# Design review: a nanobody against a Klebsiella pneumoniae type IV secretion system protein

The nanobody covers a helical surface on its target, a type IV secretion system protein from Klebsiella pneumoniae. Aliphatic side chains and a tryptophan lie there among serines, threonines, asparagines and glutamines, with a glutamate toward one end.

Target sequence: KDIQLEQTDEIQNQVSQALGEINSLSNRVALAKDSKESQDLANSIQLKSVMLNTLTTQWEMSVKAADKREKVLEAERVKQWNQQQLNAPTADLNNL

Starting nanobody: EVQLVESGGGLVQAGGSLRLSCVASGIIIGDHTLAWYRQPPGNERDWVATIIRESAFYADSVKGRFTVSRDNAKNTLYLQMNSLEPEDTATYYCWDLKRLIWGQGTLVTVSS

Structure prediction before any mutation:
Amino acid sequence: KDIQLEQTDEIQNQVSQALGEINSLSNRVALAKDSKESQDLANSIQLKSVMLNTLTTQWEMSVKAADKREKVLEAERVKQWNQQQLNAPTADLNNL
Amino acid sequence: EVQLVESGGGLVQAGGSLRLSCVASGIIIGDHTLAWYRQPPGNERDWVATIIRESAFYADSVKGRFTVSRDNAKNTLYLQMNSLEPEDTATYYCWDLKRLIWGQGTLVTVSS
Repeated sequence: KDIQLEQTDEIQNQVSQALGEINSLSNRVALAKDSKESQDLANSIQLKSVMLNTLTTQWEMSVKAADKREKVLEAERVKQWNQQQLNAPTADLNNL
Repeated sequence: EVQLVESGGGLVQAGGSLRLSCVASGIIIGDHTLAWYRQPPGNERDWVATIIRESAFYADSVKGRFTVSRDNAKNTLYLQMNSLEPEDTATYYCWDLKRLIWGQGTLVTVSS
């Protein structure tokens, strides 16, 4: 299996988990009993937002790396196909 | 004053589509992390979708049917909702996670 693709899936799982935690915290803000609890919840959401931005940067880098590798592999297939055409026997035009 | 204002809600038949808008004023939303949440009648607010820079993430219940996007020239967050189901009936809110501000909501009603 491609280690890069497995890392991409793991990062996406972590992002989904962080979003779920933010959802839980946001629901609790509406129920906050005083300004200290409200501020503590806001601070927790901000901390998770920073972590979410970091994880999303890793996600974007992993997706770009996988996309770049696919383009390299496709370019190699095209190059190999082109080399095969150049090395083909010269009688091919008559057989088309 | 910093505000988020949702619009585009309304009554739609099952299988239909709506596009919600969330226009920001008093701030530039730029690369802020923005989210859509919804509150079905009599229930708690549920997460729908989040856009982080150029990446979008969706709740399982809306994947493939909803698309979140932003247009920074218009300072607006969008939610395109396709293949709507009665279970999508809710008040939809946008949320700016950087500023921790919510919009006032726009009601979407999906009838069978």

Numbering is sequential along each chain, with no antibody scheme applied. Every structure and outcome here reflects a computed picture of the interface, and none comes from a laboratory measurement. Each step mutates the template, meaning the best design so far, and is compared with it.

## The three loops on the helical face

T33L, in CDR1, leaves predicted binding about unchanged. The binder's Thr33 only grazes target Asn53, whereas leucine rests against target Ser49. Binder Arg53 gains contacts with target Thr56 and Thr57, but binder Ile52 loses target Leu52. These shifts may cancel, and the mutation is not kept.

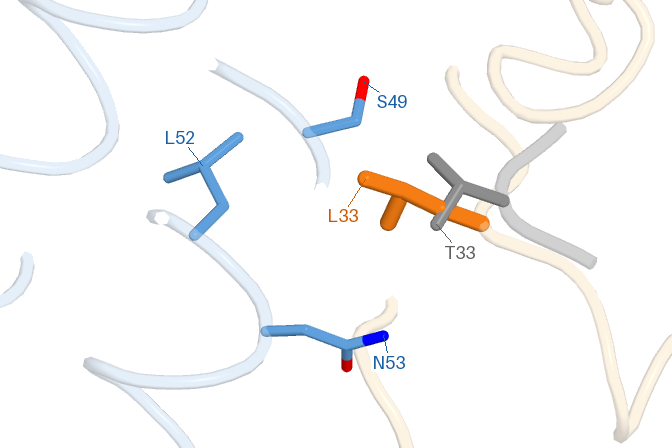
T33L beside target Ser49, Leu52 and Asn53, with the old side chain in gray, the new one in orange and target residues in blue. Each close-up shows one of several predicted models, with close polar atoms joined by dashes; the discussion ignores those that don't recur across predictions.

F57Y, in CDR2, lowers predicted affinity. The template's Phe57 lies against target Val15 and Trp59, while the variant cannot be placed reliably. Tyrosine adds only a hydroxyl, which may be costly to bury among these nonpolar groups. Phenylalanine stays.

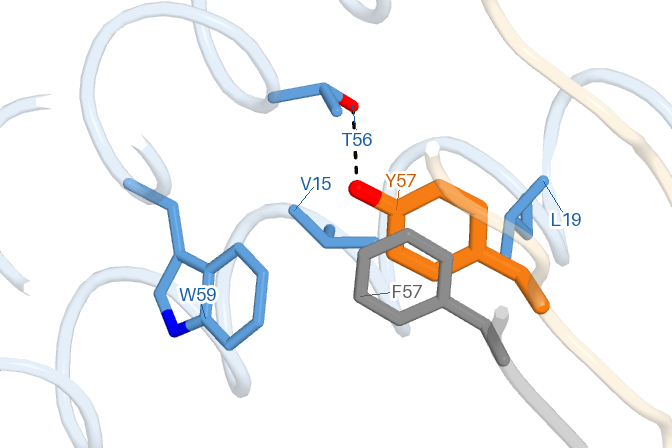
F57Y with target Val15, Leu19, Thr56 and Trp59.

The CDR3 mutation L97E is computed to be unfavorable. Binder Leu97 makes a hydrophobic contact with target Ile22, and a carboxylate would probably shed water there without compensation. The variant has no dependable pose to confirm this and is dropped.

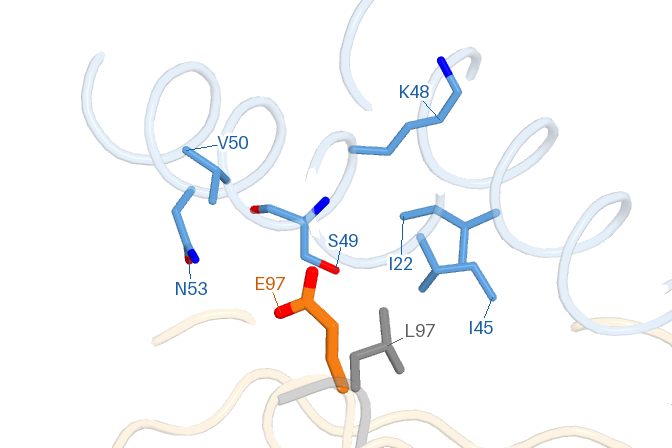
L97E laid onto the template's pose, near target Ile22, Ile45, Lys48 and Ser49.

Pairing S55F in CDR2 with L100D in CDR3 has a negative predicted effect. In the template, Ser55 hydrogen-bonds to target Glu60, and Leu100 brushes target Ala42, Ile45 and Gln46. Phenylalanine cannot make that bond, and aspartate brings charge to a partly nonpolar patch. The variant's placement is uncertain and either mutation could be responsible, so neither is carried forward.

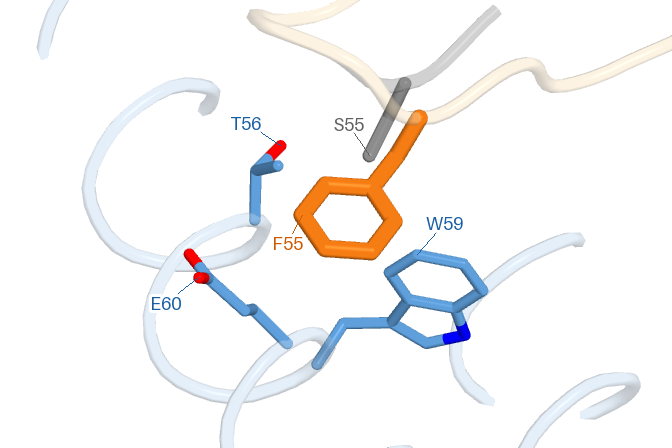
S55F with target Thr56, Trp59 and Glu60.

With T33L and S55T together, predicted binding is improved. Binder Leu33 again reaches target Ser49. Binder Thr55 keeps the hydrogen bond to target Glu60 and adds packing against target Thr56 and Trp59. Since T33L alone was neutral, threonine's extra methyl is the likely source of the gain, though it may depend on having the leucine present. This double mutant becomes the template.

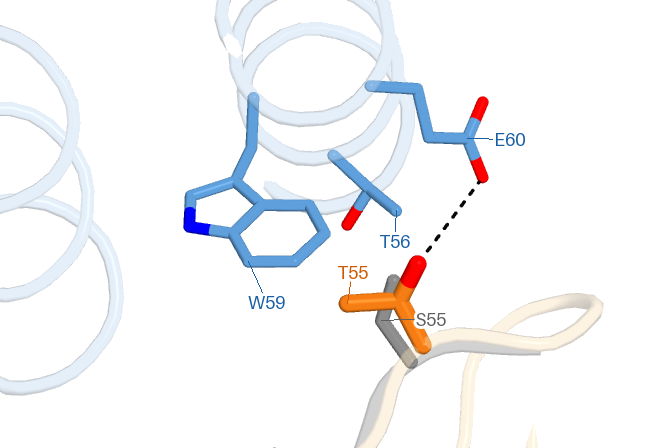
S55T with target Thr56, Trp59 and Glu60.

## Nonpolar side chains of CDR3 and CDR2

L100I has an essentially neutral predicted effect. In the current template, Leu100 sits against target Ala42 and Ile45, and isoleucine does the same, while binder Trp95 picks up target Asn23. The patch seems to accept either aliphatic shape. The template keeps leucine.

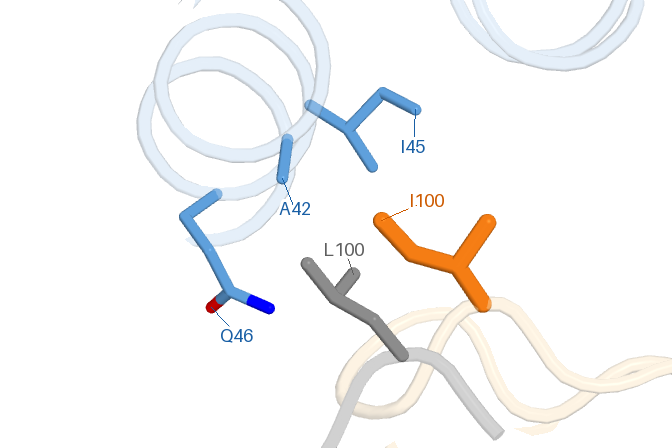
L100I with target Ala42, Ile45 and Gln46.

The F57E variant is expected to be a much weaker binder. The template's ring contacts target Gln12, Val15 and Thr56, but no clear binding mode emerges with glutamate. Trading a broad nonpolar surface for a charge probably costs packing and adds a desolvation penalty. The mutation is discarded.

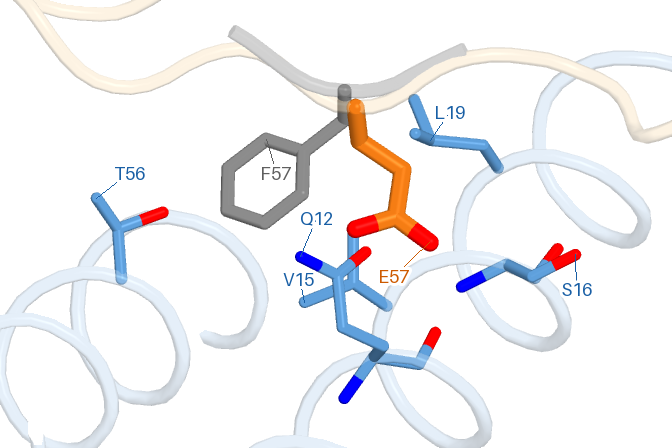
F57E laid onto the template's pose, with target Gln12, Val15, Leu19 and Thr56.

After I52L in CDR2, predicted affinity is higher. The binder's isoleucine touched target Leu52 and Thr56, and its replacement touches target Asn53 and Thr56. Elsewhere, binder Phe57 reaches target Ile11, binder Leu97 gains a backbone hydrogen bond to target Ser49, and binder Leu100 meets target Gln46. Binder Arg53 gives up its hydrogen bonds to target Asn53 and its packing on Thr56. Moving the side chain's branch point may let the loops settle better overall. I52L joins the template.

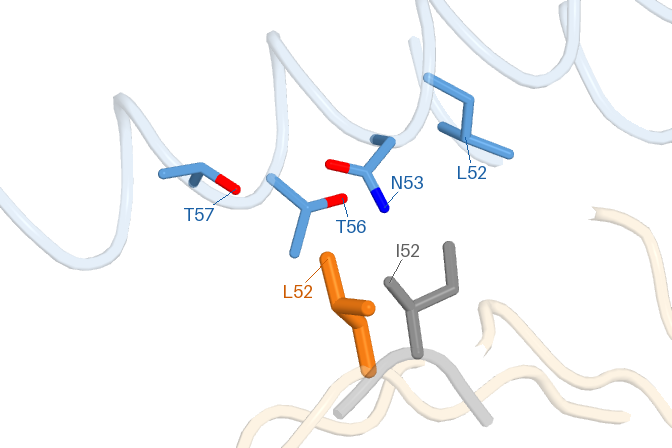
I52L with target Leu52, Asn53, Thr56 and Thr57.

## CDR2 opposite target Thr57 and Glu60

R53Y is computed to be strongly unfavorable. Binder Arg53 hydrogen-bonds to target Thr57 and forms a salt bridge with target Glu60. Tyrosine cannot supply the charge, which may be why the variant finds no well-defined position. Arginine is retained.

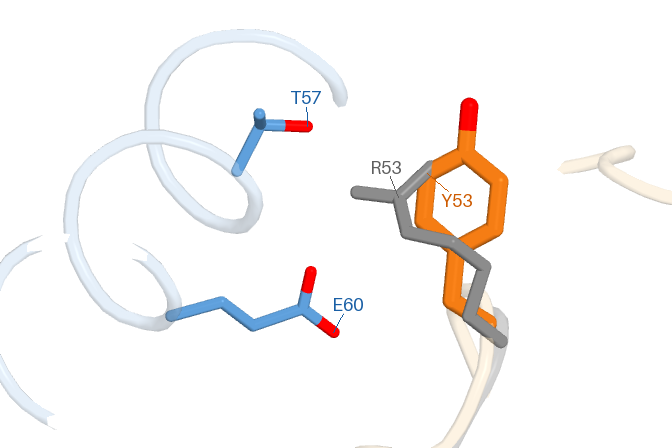
R53Y laid onto the template's pose, beside target Thr57 and Glu60.

With R53S, predicted binding is greatly reduced. Serine makes only a glancing contact with target Glu60, the salt bridge and the bond to target Thr57 are gone, and binder Thr55 loses its packing on target Thr56. A small polar group apparently cannot replace arginine's reach and charge, and the template stands.

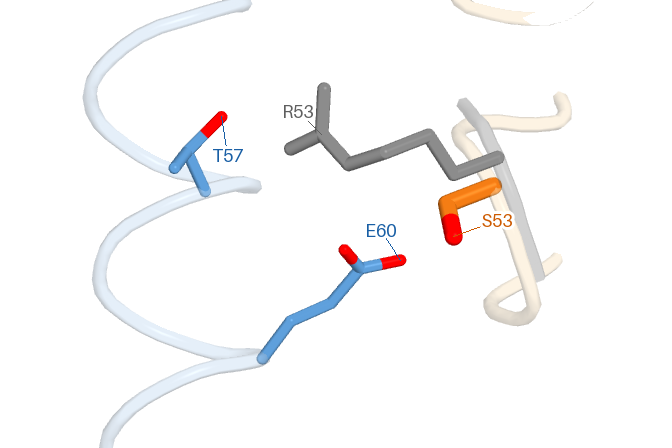
R53S beside target Thr57 and Glu60.

## CDR2 and the CDR3 contact with target Ile45

Combining F57A with L100M gives a much lower predicted affinity. In the template, Phe57 spans target Ile11, Gln12, Val15 and Trp59, and Leu100 lies on target Ile45 and Gln46. Alanine removes the ring, while methionine stays hydrophobic but is more flexible. Earlier steps make the ring a plausible cause, but the pose is unresolved and the effects cannot be separated. The pair is dropped.

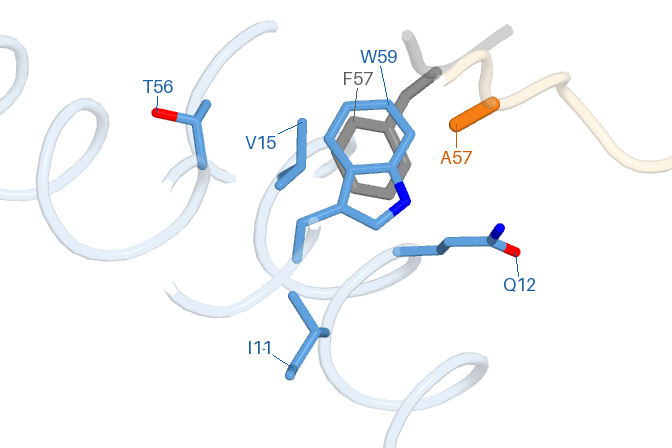
F57A with target Ile11, Gln12, Val15 and Trp59.

For R53Y with L100H, the predicted effect is strongly negative. The pair removes the charge facing target Glu60 and puts a more polar ring in place of the leucine on target Ile45 and Gln46. No reliable complex emerges, and neither mutation is kept. R53Y alone already causes a large predicted loss, so this step says little about histidine.

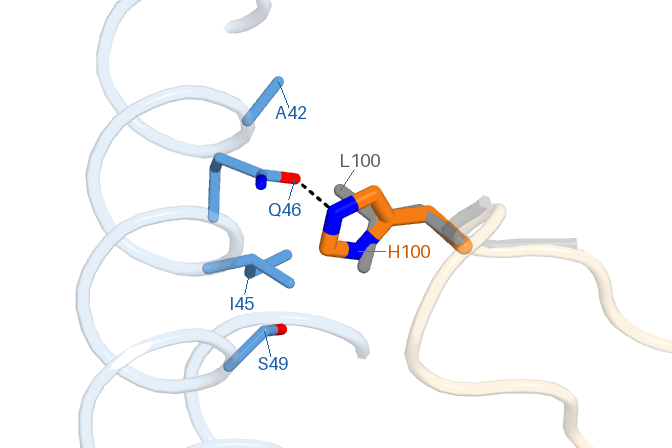
L100H with target Ala42, Ile45, Gln46 and Ser49.

F57I plus L100A is expected to make a far weaker binder. Isoleucine lacks the flat face that phenylalanine offers target Ile11, Val15 and Trp59, and alanine has less reach toward target Ile45 and Gln46. Packing could suffer at both sites, although the variant's geometry is too uncertain to tell. The template is unchanged.

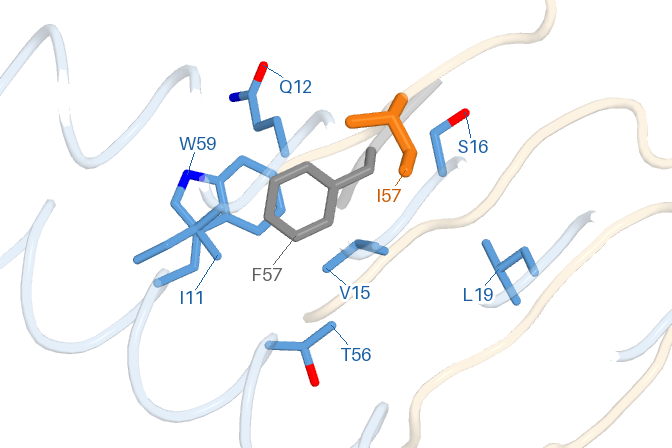
F57I with target Ile11, Gln12, Val15 and Trp59.

## Around target Leu19, Ile45 and Val15

T50S, in CDR2, is computed to be strongly favorable. Both threonine and serine contact target Leu19. Framework Trp47 of the binder gains a hydrogen bond to target Ser16, while binder Thr55 loses its hydrogen bond and packing with target Glu60. Removing a methyl may allow a closer fit, but the contacts do not clearly explain so large a gain. T50S enters the template.

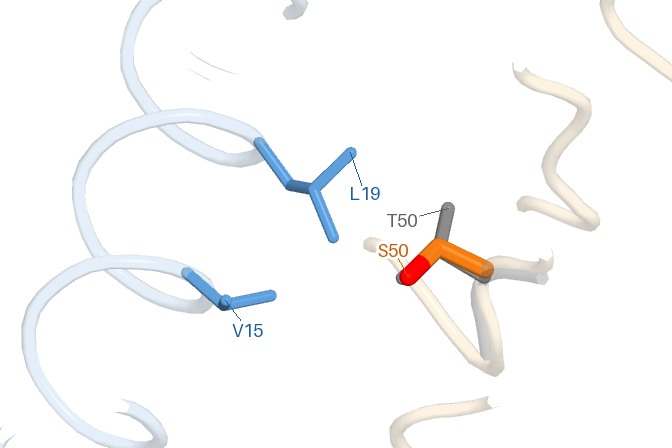
T50S with target Val15 and Leu19.

Predicted affinity is much lower with L100G. Glycine removes the side chain that covered target Ile45 and Gln46, and the variant has no trustworthy pose. Lost packing, a looser CDR3 or both could account for this, consistent with isoleucine being tolerated. Leucine remains.

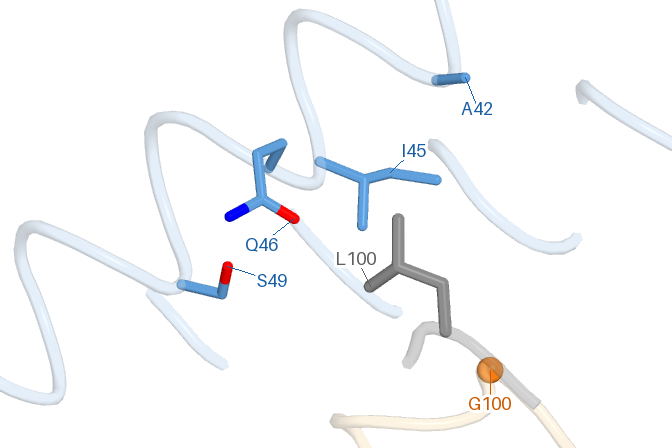
L100G with target Ala42, Ile45, Gln46 and Ser49.

S50F together with R53D sharply reduces predicted binding. Binder Phe50 keeps serine's contact with target Leu19 and adds target Leu52. Binder Asp53 holds no lasting contact where arginine engaged target Thr57 and Glu60, and binder Leu100 loses target Gln46. Repulsion from the glutamate is plausible, as is crowding by the new ring, but this step isolates neither. Both mutations are set aside.

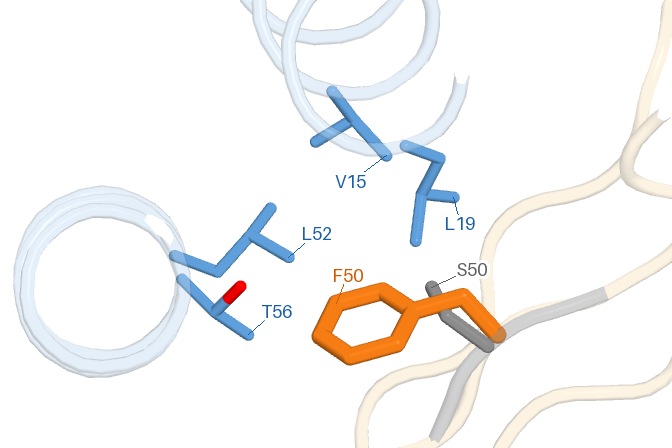
S50F with target Val15, Leu19, Leu52 and Thr56.

F57V has a large negative predicted effect. The template's Phe57 rests on target Ile11, Val15 and Trp59, whereas the valine variant cannot be positioned with confidence. Valine is probably too small to span these residues, suggesting that hydrophobicity alone is insufficient. It is not adopted.

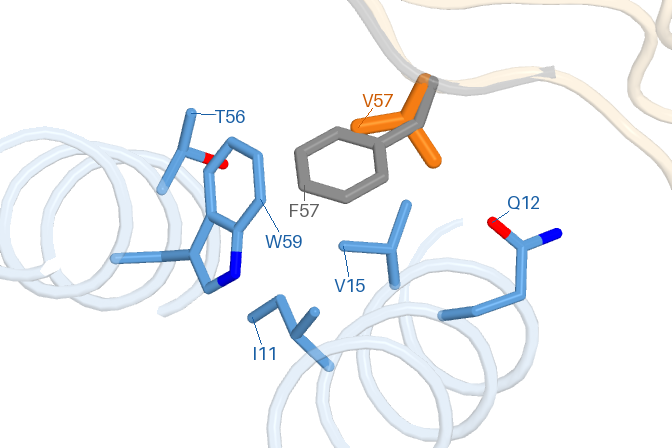
F57V laid onto the template's pose, with target Ile11, Val15 and Trp59.

## The whole interface

The best design carries T33L, T50S, I52L and S55T. Its interface is modelled with confidence, and its predicted binding is much better than that of the starting nanobody.

Final nanobody: EVQLVESGGGLVQAGGSLRLSCVASGIIIGDHLLAWYRQPPGNERDWVASILRETAFYADSVKGRFTVSRDNAKNTLYLQMNSLEPEDTATYYCWDLKRLIWGQGTLVTVSS

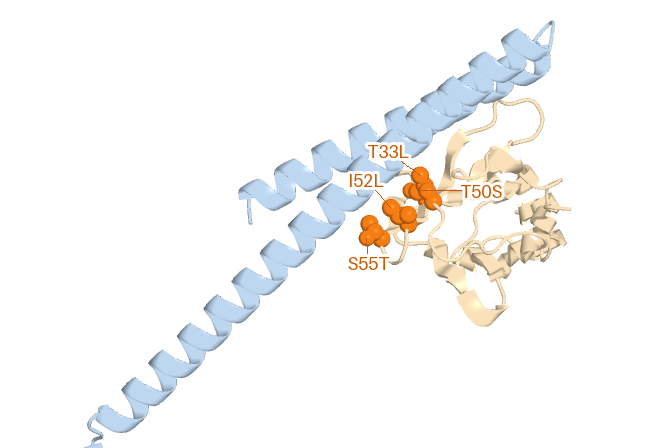
The final complex, with the target in pale blue, the binder in pale orange and side chains that differ from the start as orange spheres.

The predictions favor three side chains as the main supports of this interface. Binder Arg53 provides a long, positively charged group for target Thr57 and Glu60. Binder Phe57 lays a nonpolar ring across target Ile11, Val15 and Trp59. Binder position 100 needs a sizeable aliphatic residue beside target Ile45, with leucine and isoleucine about equal where they were compared.

Around these, the predicted gains come from conservative changes in the binder: a small serine at 50 against target Leu19, leucine at 52 against target Asn53 and Thr56, and threonine at 55 against target Thr56, the last tested only alongside binder Leu33. The binder's Tyr37, Arg45, Trp47 and Trp95 cover the target from Ser16 to Asn27, but they were never mutated, so their preferences are unknown.

The predictions argue against replacing binder Arg53 with tyrosine or serine, shrinking Phe57 or making it more polar, putting glutamate at 97, and stripping the side chain from 100. They favor keeping the salt bridge and the nonpolar contacts intact while adjusting nearby shape by as little as a methyl group.